# Nanobody variants against a Phaeobacter carrier domain-containing protein

The nanobody covered a largely helical surface, edged by loops, on a carrier domain-containing protein from Phaeobacter. Hydrophobic side chains lay there among polar and charged ones.

Target sequence, possibly one domain of the protein: MTDHQSIVRDALQGIGLGPERVEAALNGSPIYGVSGLLNSLELVQFVTELGEVTRIDPTEFLSVGESGLNTVVSGISSLCGFLETRMCLPEGV

Starting nanobody: QLQLVESGGGLVQAGGSLRLSCTASGSTSVMGWFRQGPGKEREFVAVITIRYGSTYYVDSVKGRFTISRDNAKNTLYLQMNSLKSEDTAVYYCAALQNRGDDSELYWGKGTRVTVSS

Predicted starting complex, target first:
Amino acid sequence: MTDHQSIVRDALQGIGLGPERVEAALNGSPIYGVSGLLNSLELVQFVTELGEVTRIDPTEFLSVGESGLNTVVSGISSLCGFLETRMCLPEGV
Amino acid sequence: QLQLVESGGGLVQAGGSLRLSCTASGSTSVMGWFRQGPGKEREFVAVITIRYGSTYYVDSVKGRFTISRDNAKNTLYLQMNSLKSEDTAVYYCAALQNRGDDSELYWGKGTRVTVSS
Repeated sequence: MTDHQSIVRDALQGIGLGPERVEAALNGSPIYGVSGLLNSLELVQFVTELGEVTRIDPTEFLSVGESGLNTVVSGISSLCGFLETRMCLPEGV
Repeated sequence: QLQLVESGGGLVQAGGSLRLSCTASGSTSVMGWFRQGPGKEREFVAVITIRYGSTYYVDSVKGRFTISRDNAKNTLYLQMNSLKSEDTAVYYCAALQNRGDDSELYWGKGTRVTVSS
């Protein structure tokens, strides 16, 4: 969990977010979606940075669930859970 | 106000190529390409990241389109090869200007690409 948050912090900083938006994201503010911190260009750059660091295809971060809503980058908890699954336990690989 | 000017659009036959350019009037932190086809919503096409220079493309253009940037000219490029009729759209340049915690998203007026038959 701590290492995954560091990866997320680095990627948010890497796309140019200031410290207030970075800390808001890490404290649970929505990242993308209704009232999300990122616009469309920031989102695609963010997932590209994440994909570079994690070696996960950026499209995996942009997947929508059966509800039609993105469940991966909606917030810090969902994103870190996704990273934990894909990086520590490569199930279904 | 940051100004973005696209150019390079036009009419081209399927299988052909076009190169789009977007020149920014000032410094930008990130730039990317979006497009809006007839009767469709604007969709992401391509981005190039600042820190690593990594590129990302929508699946429908991977292997056919190449994004690049000339920082000395503040210019973003999109080389479009093997064009298909479904690539017909108005192509928009998008950019962020570095403003600390306030990143403002700027759009160009767009350049039309029409791919015939």

Nothing here was measured: the structures and the effects on binding are computed estimates, presumably reasonable ones. Numbering is sequential along each chain and follows no antibody scheme. Each step mutated the incumbent, the best nanobody so far, and was compared with it.

## 1. I50→F

Binder I50 only grazed target Q45. The mutation gave a poorer predicted binder, which could not be placed reliably on the target. So marginal a contact did not explain the loss.

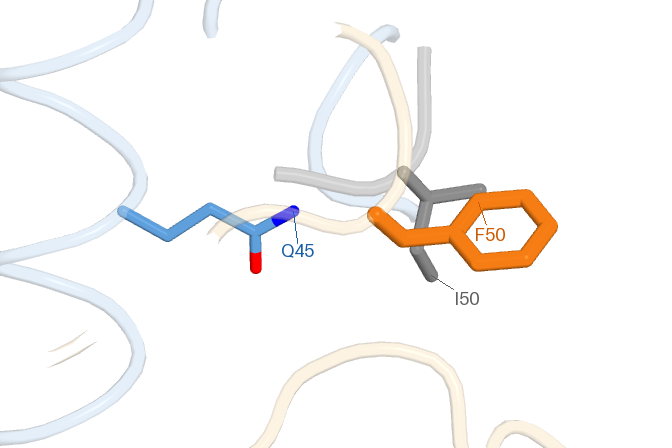
I50→F beside target Q45, with the old side chain in gray, the new one in orange and the target in blue. Each close-up shows one of several predicted models, with close polar atoms joined by dashes; some don't hold up in repeat predictions, and the text doesn't count them.

## 2. V47→P + S54→F + L96→Y

Binder V47 rested on target V44, S54 hydrogen-bonded to target E52, and L96 lay against target L41 and E42. Predicted binding was weaker, and no dependable complex emerged. Proline may have distorted a framework strand, or tyrosine crowded the interface, but neither was tested alone.

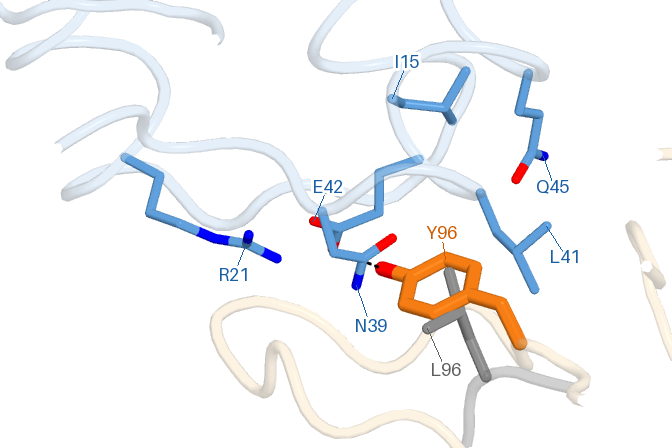
L96→Y among target residues including L41, E42 and Q45.

## 3. Y52→D

The ring of binder Y52 lay against target E49 and E52. The variant came out behind in the prediction, with its placement uncertain. Aspartate probably suited this acidic patch poorly, since it removed the ring and brought a negative charge toward the glutamates.

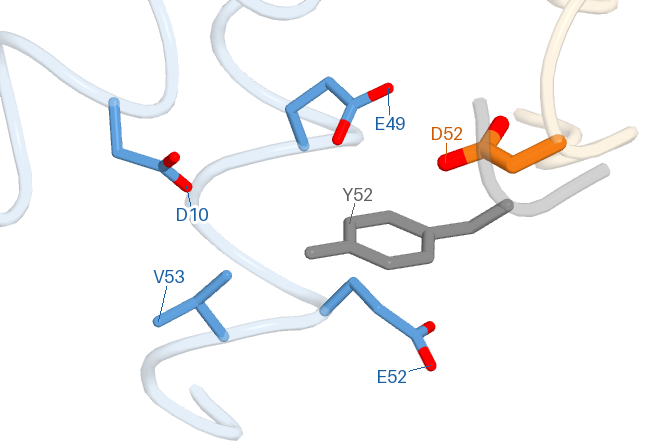
Y52→D, laid onto the incumbent's pose, near target D10, E49, E52 and V53.

## 4. S54→T + Y56→R + D101→M

Binder S54 hydrogen-bonded to target E52, and Y56 covered target T48, P58, T59 and L62. Binder D101 bonded to the backbone of target G18, E20 and R21, though close to the like charge of E20.

The combination was computed to be unfavorable and left the binding mode unresolved. Losing aromatic packing or the aspartate's hydrogen bonds could each have contributed.

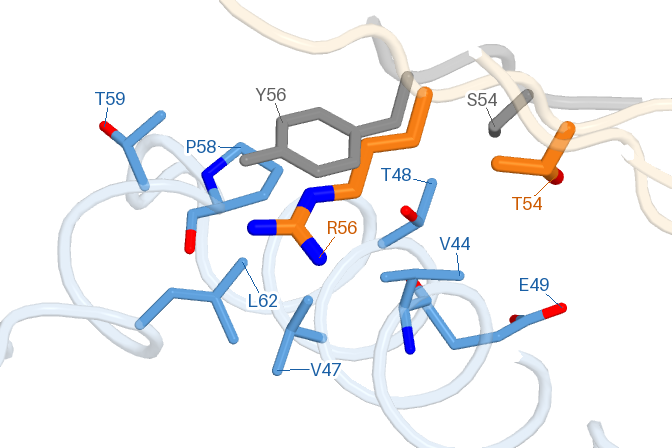
Y56→R + S54→T, laid onto the incumbent's pose, near target T48, P58, T59 and L62.

## 5. T49→V

Binder T49 sat against target T48. With valine, predicted binding was far stronger, and the variant became the incumbent.

The pose shifted, and V49 contacted target V44, Q45 and T48. Valine has nearly the shape of threonine, with a methyl replacing the hydroxyl, so it probably settled against the helix without the cost of burying a polar group. Elsewhere, binder V47 reached target L41, while binder Y52 touched target T48 and Y56 hydrogen-bonded to it. Binder F44 left target V44, and S54 lost its bond to target E52.

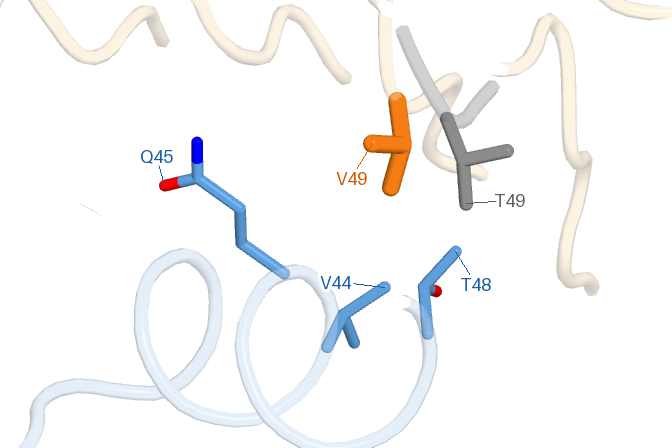
T49→V against target V44, Q45 and T48, with the old binder laid onto the new pose.

## 6. S54→F

Binder S54 now only brushed target T48. Phenylalanine made a better predicted binder and was carried forward.

The ring spanned target V44, T48, P58, T59 and L62. Covering this mostly nonpolar patch apparently outweighed what binder Y56 gave up, its bond to target T48 and its contact with target P58. The same mutation had been in the losing variant of step 2, but with other changes and without V49.

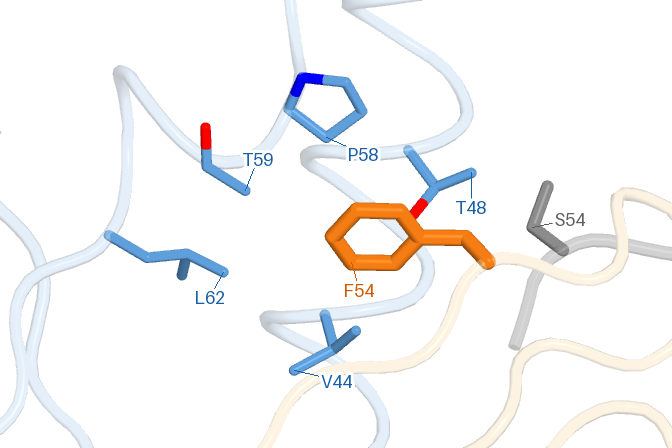
S54→F among target V44, T48, P58, T59 and L62.

## 7. S29→L + V30→D + F54→T

Binder S29 skimmed target Q45, V30 touched target L41 and Q45, and F54 covered the patch around target T48 and P58. The variant came out far behind in the prediction.

In a shifted pose, L29 hardly reached target I15, D30 hydrogen-bonded to target Q45 but left L41, and T54 only grazed target T48 and E52. Binder V47 and V49 also lost contacts. The new polar interactions probably could not repay so much lost hydrophobic packing.

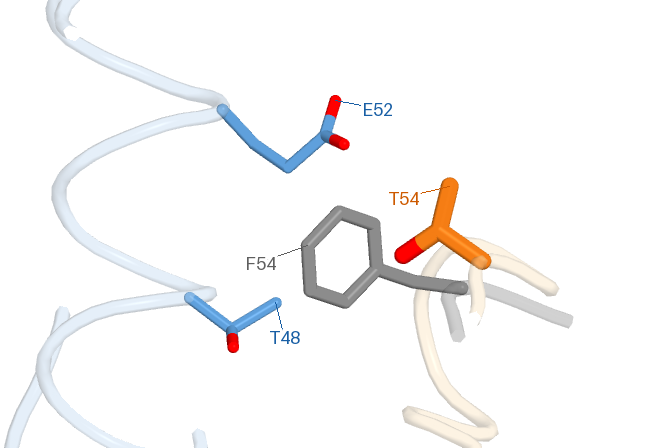
F54→T near target T48 and E52, with the old binder laid onto the new pose.

## 8. L96→I + D101→E + S103→M

Binder L96 contacted target L41 and E42, and D101 made a backbone hydrogen bond with target G18. Binder S103 paired with the backbone of target G16 and also bonded to target R21 and E42.

Predicted binding was much weaker, with no trustworthy pose. Isoleucine's branching near the backbone may have fitted badly, or methionine may have failed to compensate for the serine's bonds, but the effects could not be separated.

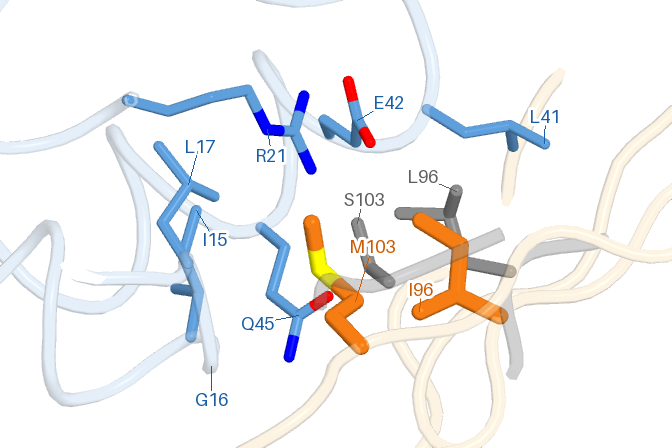
S103→M + L96→I near target G16, R21, L41 and E42.

## 9. Y56→T

Binder Y56 lay across target T59, L62, V64 and L69. The mutation was computed to be unfavorable. Threonine contacted target V44 and L62, and was probably too short to cover the outer part of this hydrophobic surface.

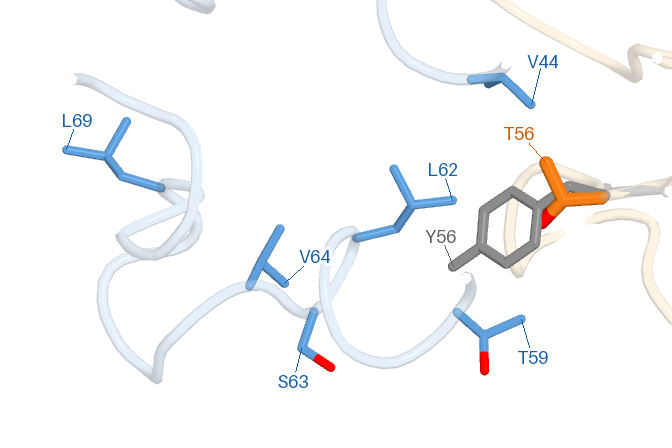
Y56→T with target V44, T59, L62, V64 and L69.

## 10. D101→H + S103→L + L105→T

Binder D101 bonded through its backbone to target G18, S103 bonded to target G16, R21 and E42, and L105 leaned on target N39 and L41. This variant came out ahead in the prediction and became the incumbent.

Binder L103 kept the backbone bond and settled against target I15, G16 and L17. Binder T105 hydrogen-bonded to target N39, while H101 only brushed target G18 and P19. The binder's D102 lost contact with target L17 but also escaped the like charge of target E42. Added nonpolar packing and reduced repulsion may both have helped, though no single mutation could be credited.

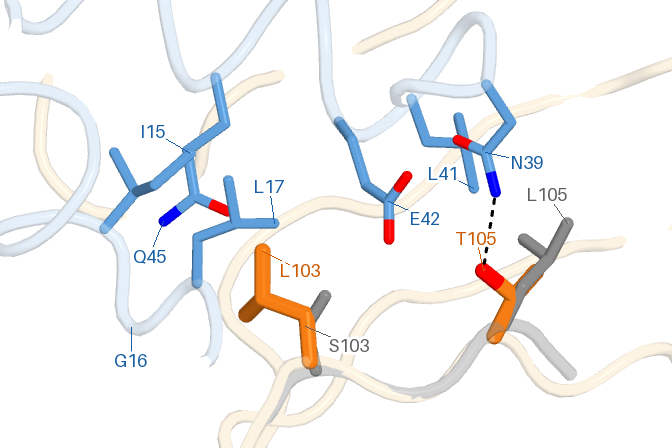
S103→L + L105→T near target I15, G16, L17, N39 and L41.

## 11. Y56→T

In the new incumbent, binder Y56 touched target T59 and L62. Predicted binding was essentially unchanged, and the incumbent stayed. Threonine met target V44, while binder V47 lost target L41. The tyrosine covered less surface than in step 9, which may be why it was now easier to replace.

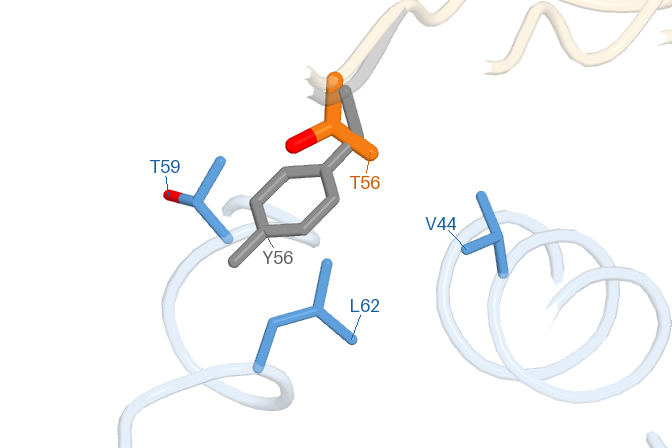
Y56→T beside target V44, T59 and L62.

## 12. S29→R + V49→L + D102→S

Binder S29 hydrogen-bonded to target Q45, and V49 fitted against target V44, Q45 and T48. Binder D102 bonded to the backbone of target G18 and formed a salt bridge with target R21.

The result was a far poorer predicted binder that could not be positioned with confidence. Larger side chains may have crowded the helix, and serine could not supply the salt bridge.

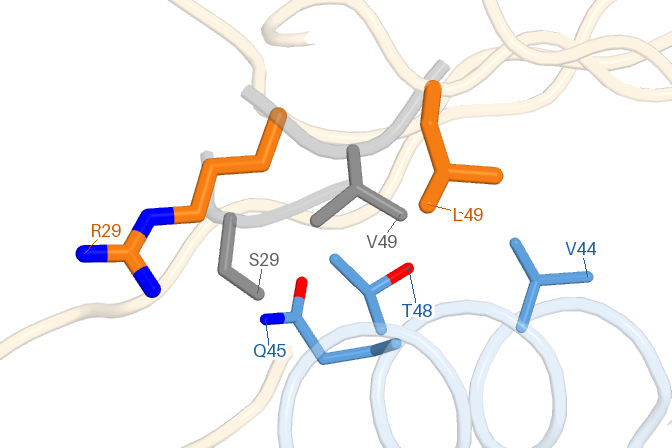
V49→L + S29→R near target V44, Q45 and T48.

## 13. V30→Y

Binder V30 nestled against target L41 and Q45. Tyrosine was computed to be strongly unfavorable.

It kept only the contact with target Q45. Binder S29 lost its bond to that residue, V49 lost target V44, and L103 lost its backbone bond with target G16. Such scattered losses suggested that the bulky ring wedged the surfaces apart.

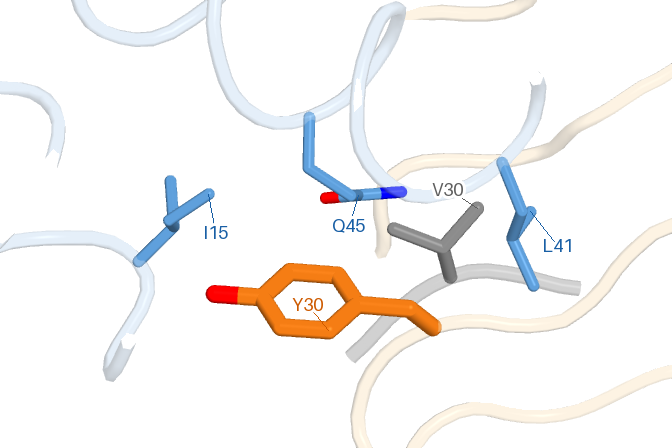
V30→Y beside target I15, L41 and Q45.

## 14. Y56→W

Binder Y56 rested on target T59 and L62. The variant came out about level in the prediction and was not kept.

Tryptophan additionally reached target V64 and L69, and binder F44, V58 and D59 gained contacts with target L69, G68 and V64, respectively. Extra contact at this edge apparently added little.

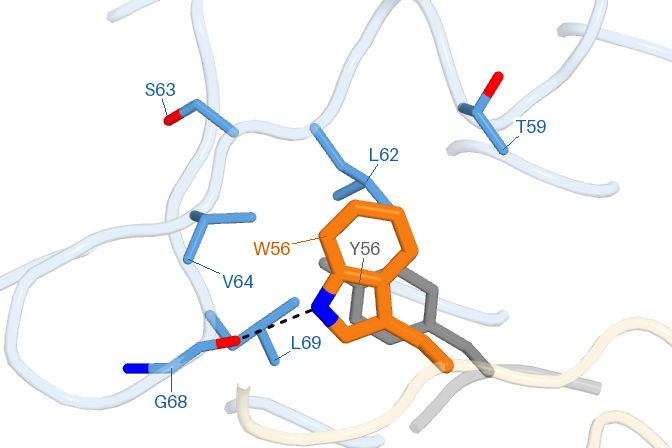
Y56→W among target T59, L62, V64, G68 and L69.

## 15. N98→T + D102→N + L103→N

Binder N98 lightly touched target I15 and G16, D102 held target G18 and R21, and L103 lay along target I15, G16 and L17. Predicted binding was weaker.

Binder T98 remained marginal, and N102 only grazed target G16 and R21. Binder N103 traded the leucine's contacts for hydrogen bonds to target E42 and the backbone of target I15, while contacts elsewhere were both gained and lost. The new bonds probably did not make up for the missing salt bridge and loop packing.

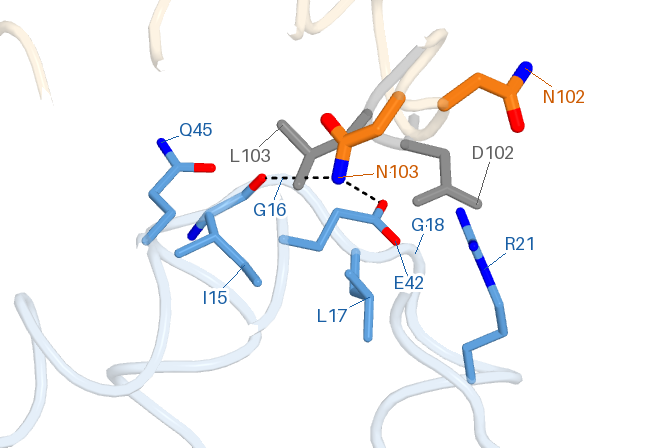
L103→N + D102→N near target I15, G16, G18, R21 and E42.

## 16. D102→S

Binder D102 linked the backbone of target G18 with the side chain of target R21. Serine made a much poorer predicted binder.

It scarcely reached target G16, and binder V47 lost target L41. This single mutation suggested that the aspartate's charge and reach mattered, and that its loss could account for much of step 12.

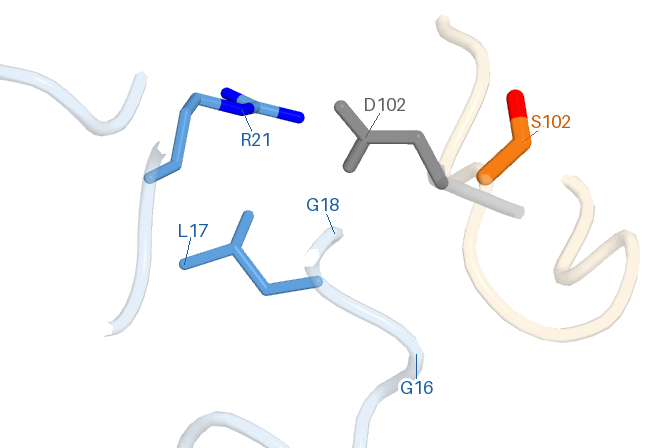
D102→S beside target G16, L17, G18 and R21.

## The final design and what the target wants

The best design was the incumbent from step 10, carrying T49→V + S54→F + D101→H + S103→L + L105→T. It was a far better predicted binder than the start, with a confidently modelled interface.

Final nanobody: QLQLVESGGGLVQAGGSLRLSCTASGSTSVMGWFRQGPGKEREFVAVIVIRYGFTYYVDSVKGRFTISRDNAKNTLYLQMNSLKSEDTAVYYCAALQNRGHDLETYWGKGTRVTVSS

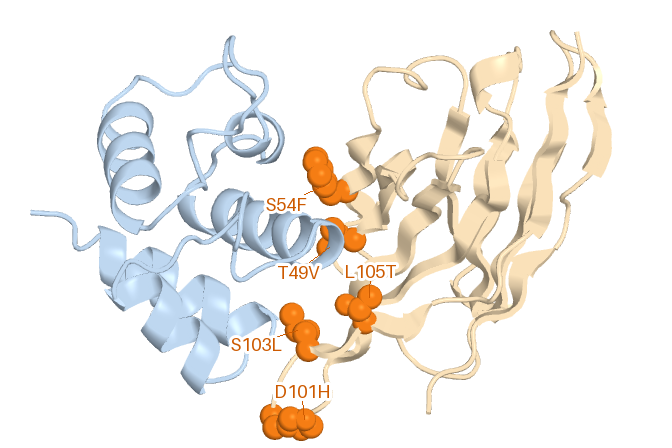
The final complex, with the target in pale blue, the binder in pale orange and side chains that differ from the start as orange spheres.

The predictions favored a closely fitted hydrophobic center over target L41, V44 and T48: compact valines at binder positions 30 and 49, supported by binder F34, V47 and L96. Beside it they favored aromatic rings, with F54 reaching target P58 and T59, and Y52 against target E49 and E52. Binder position 56 was more tolerant, accepting threonine or tryptophan in the final background.

Around the target's G16–G18 loop, they favored aspartate at binder position 102 to pair with target R21. Nonpolar L103 on that loop and T105 bonded to target N39 were favored as a set with H101.

The clearest things to avoid, as predicted by single mutations, were a bulky ring at binder position 30 or 50, aspartate at 52, and loss of the carboxylate at 102.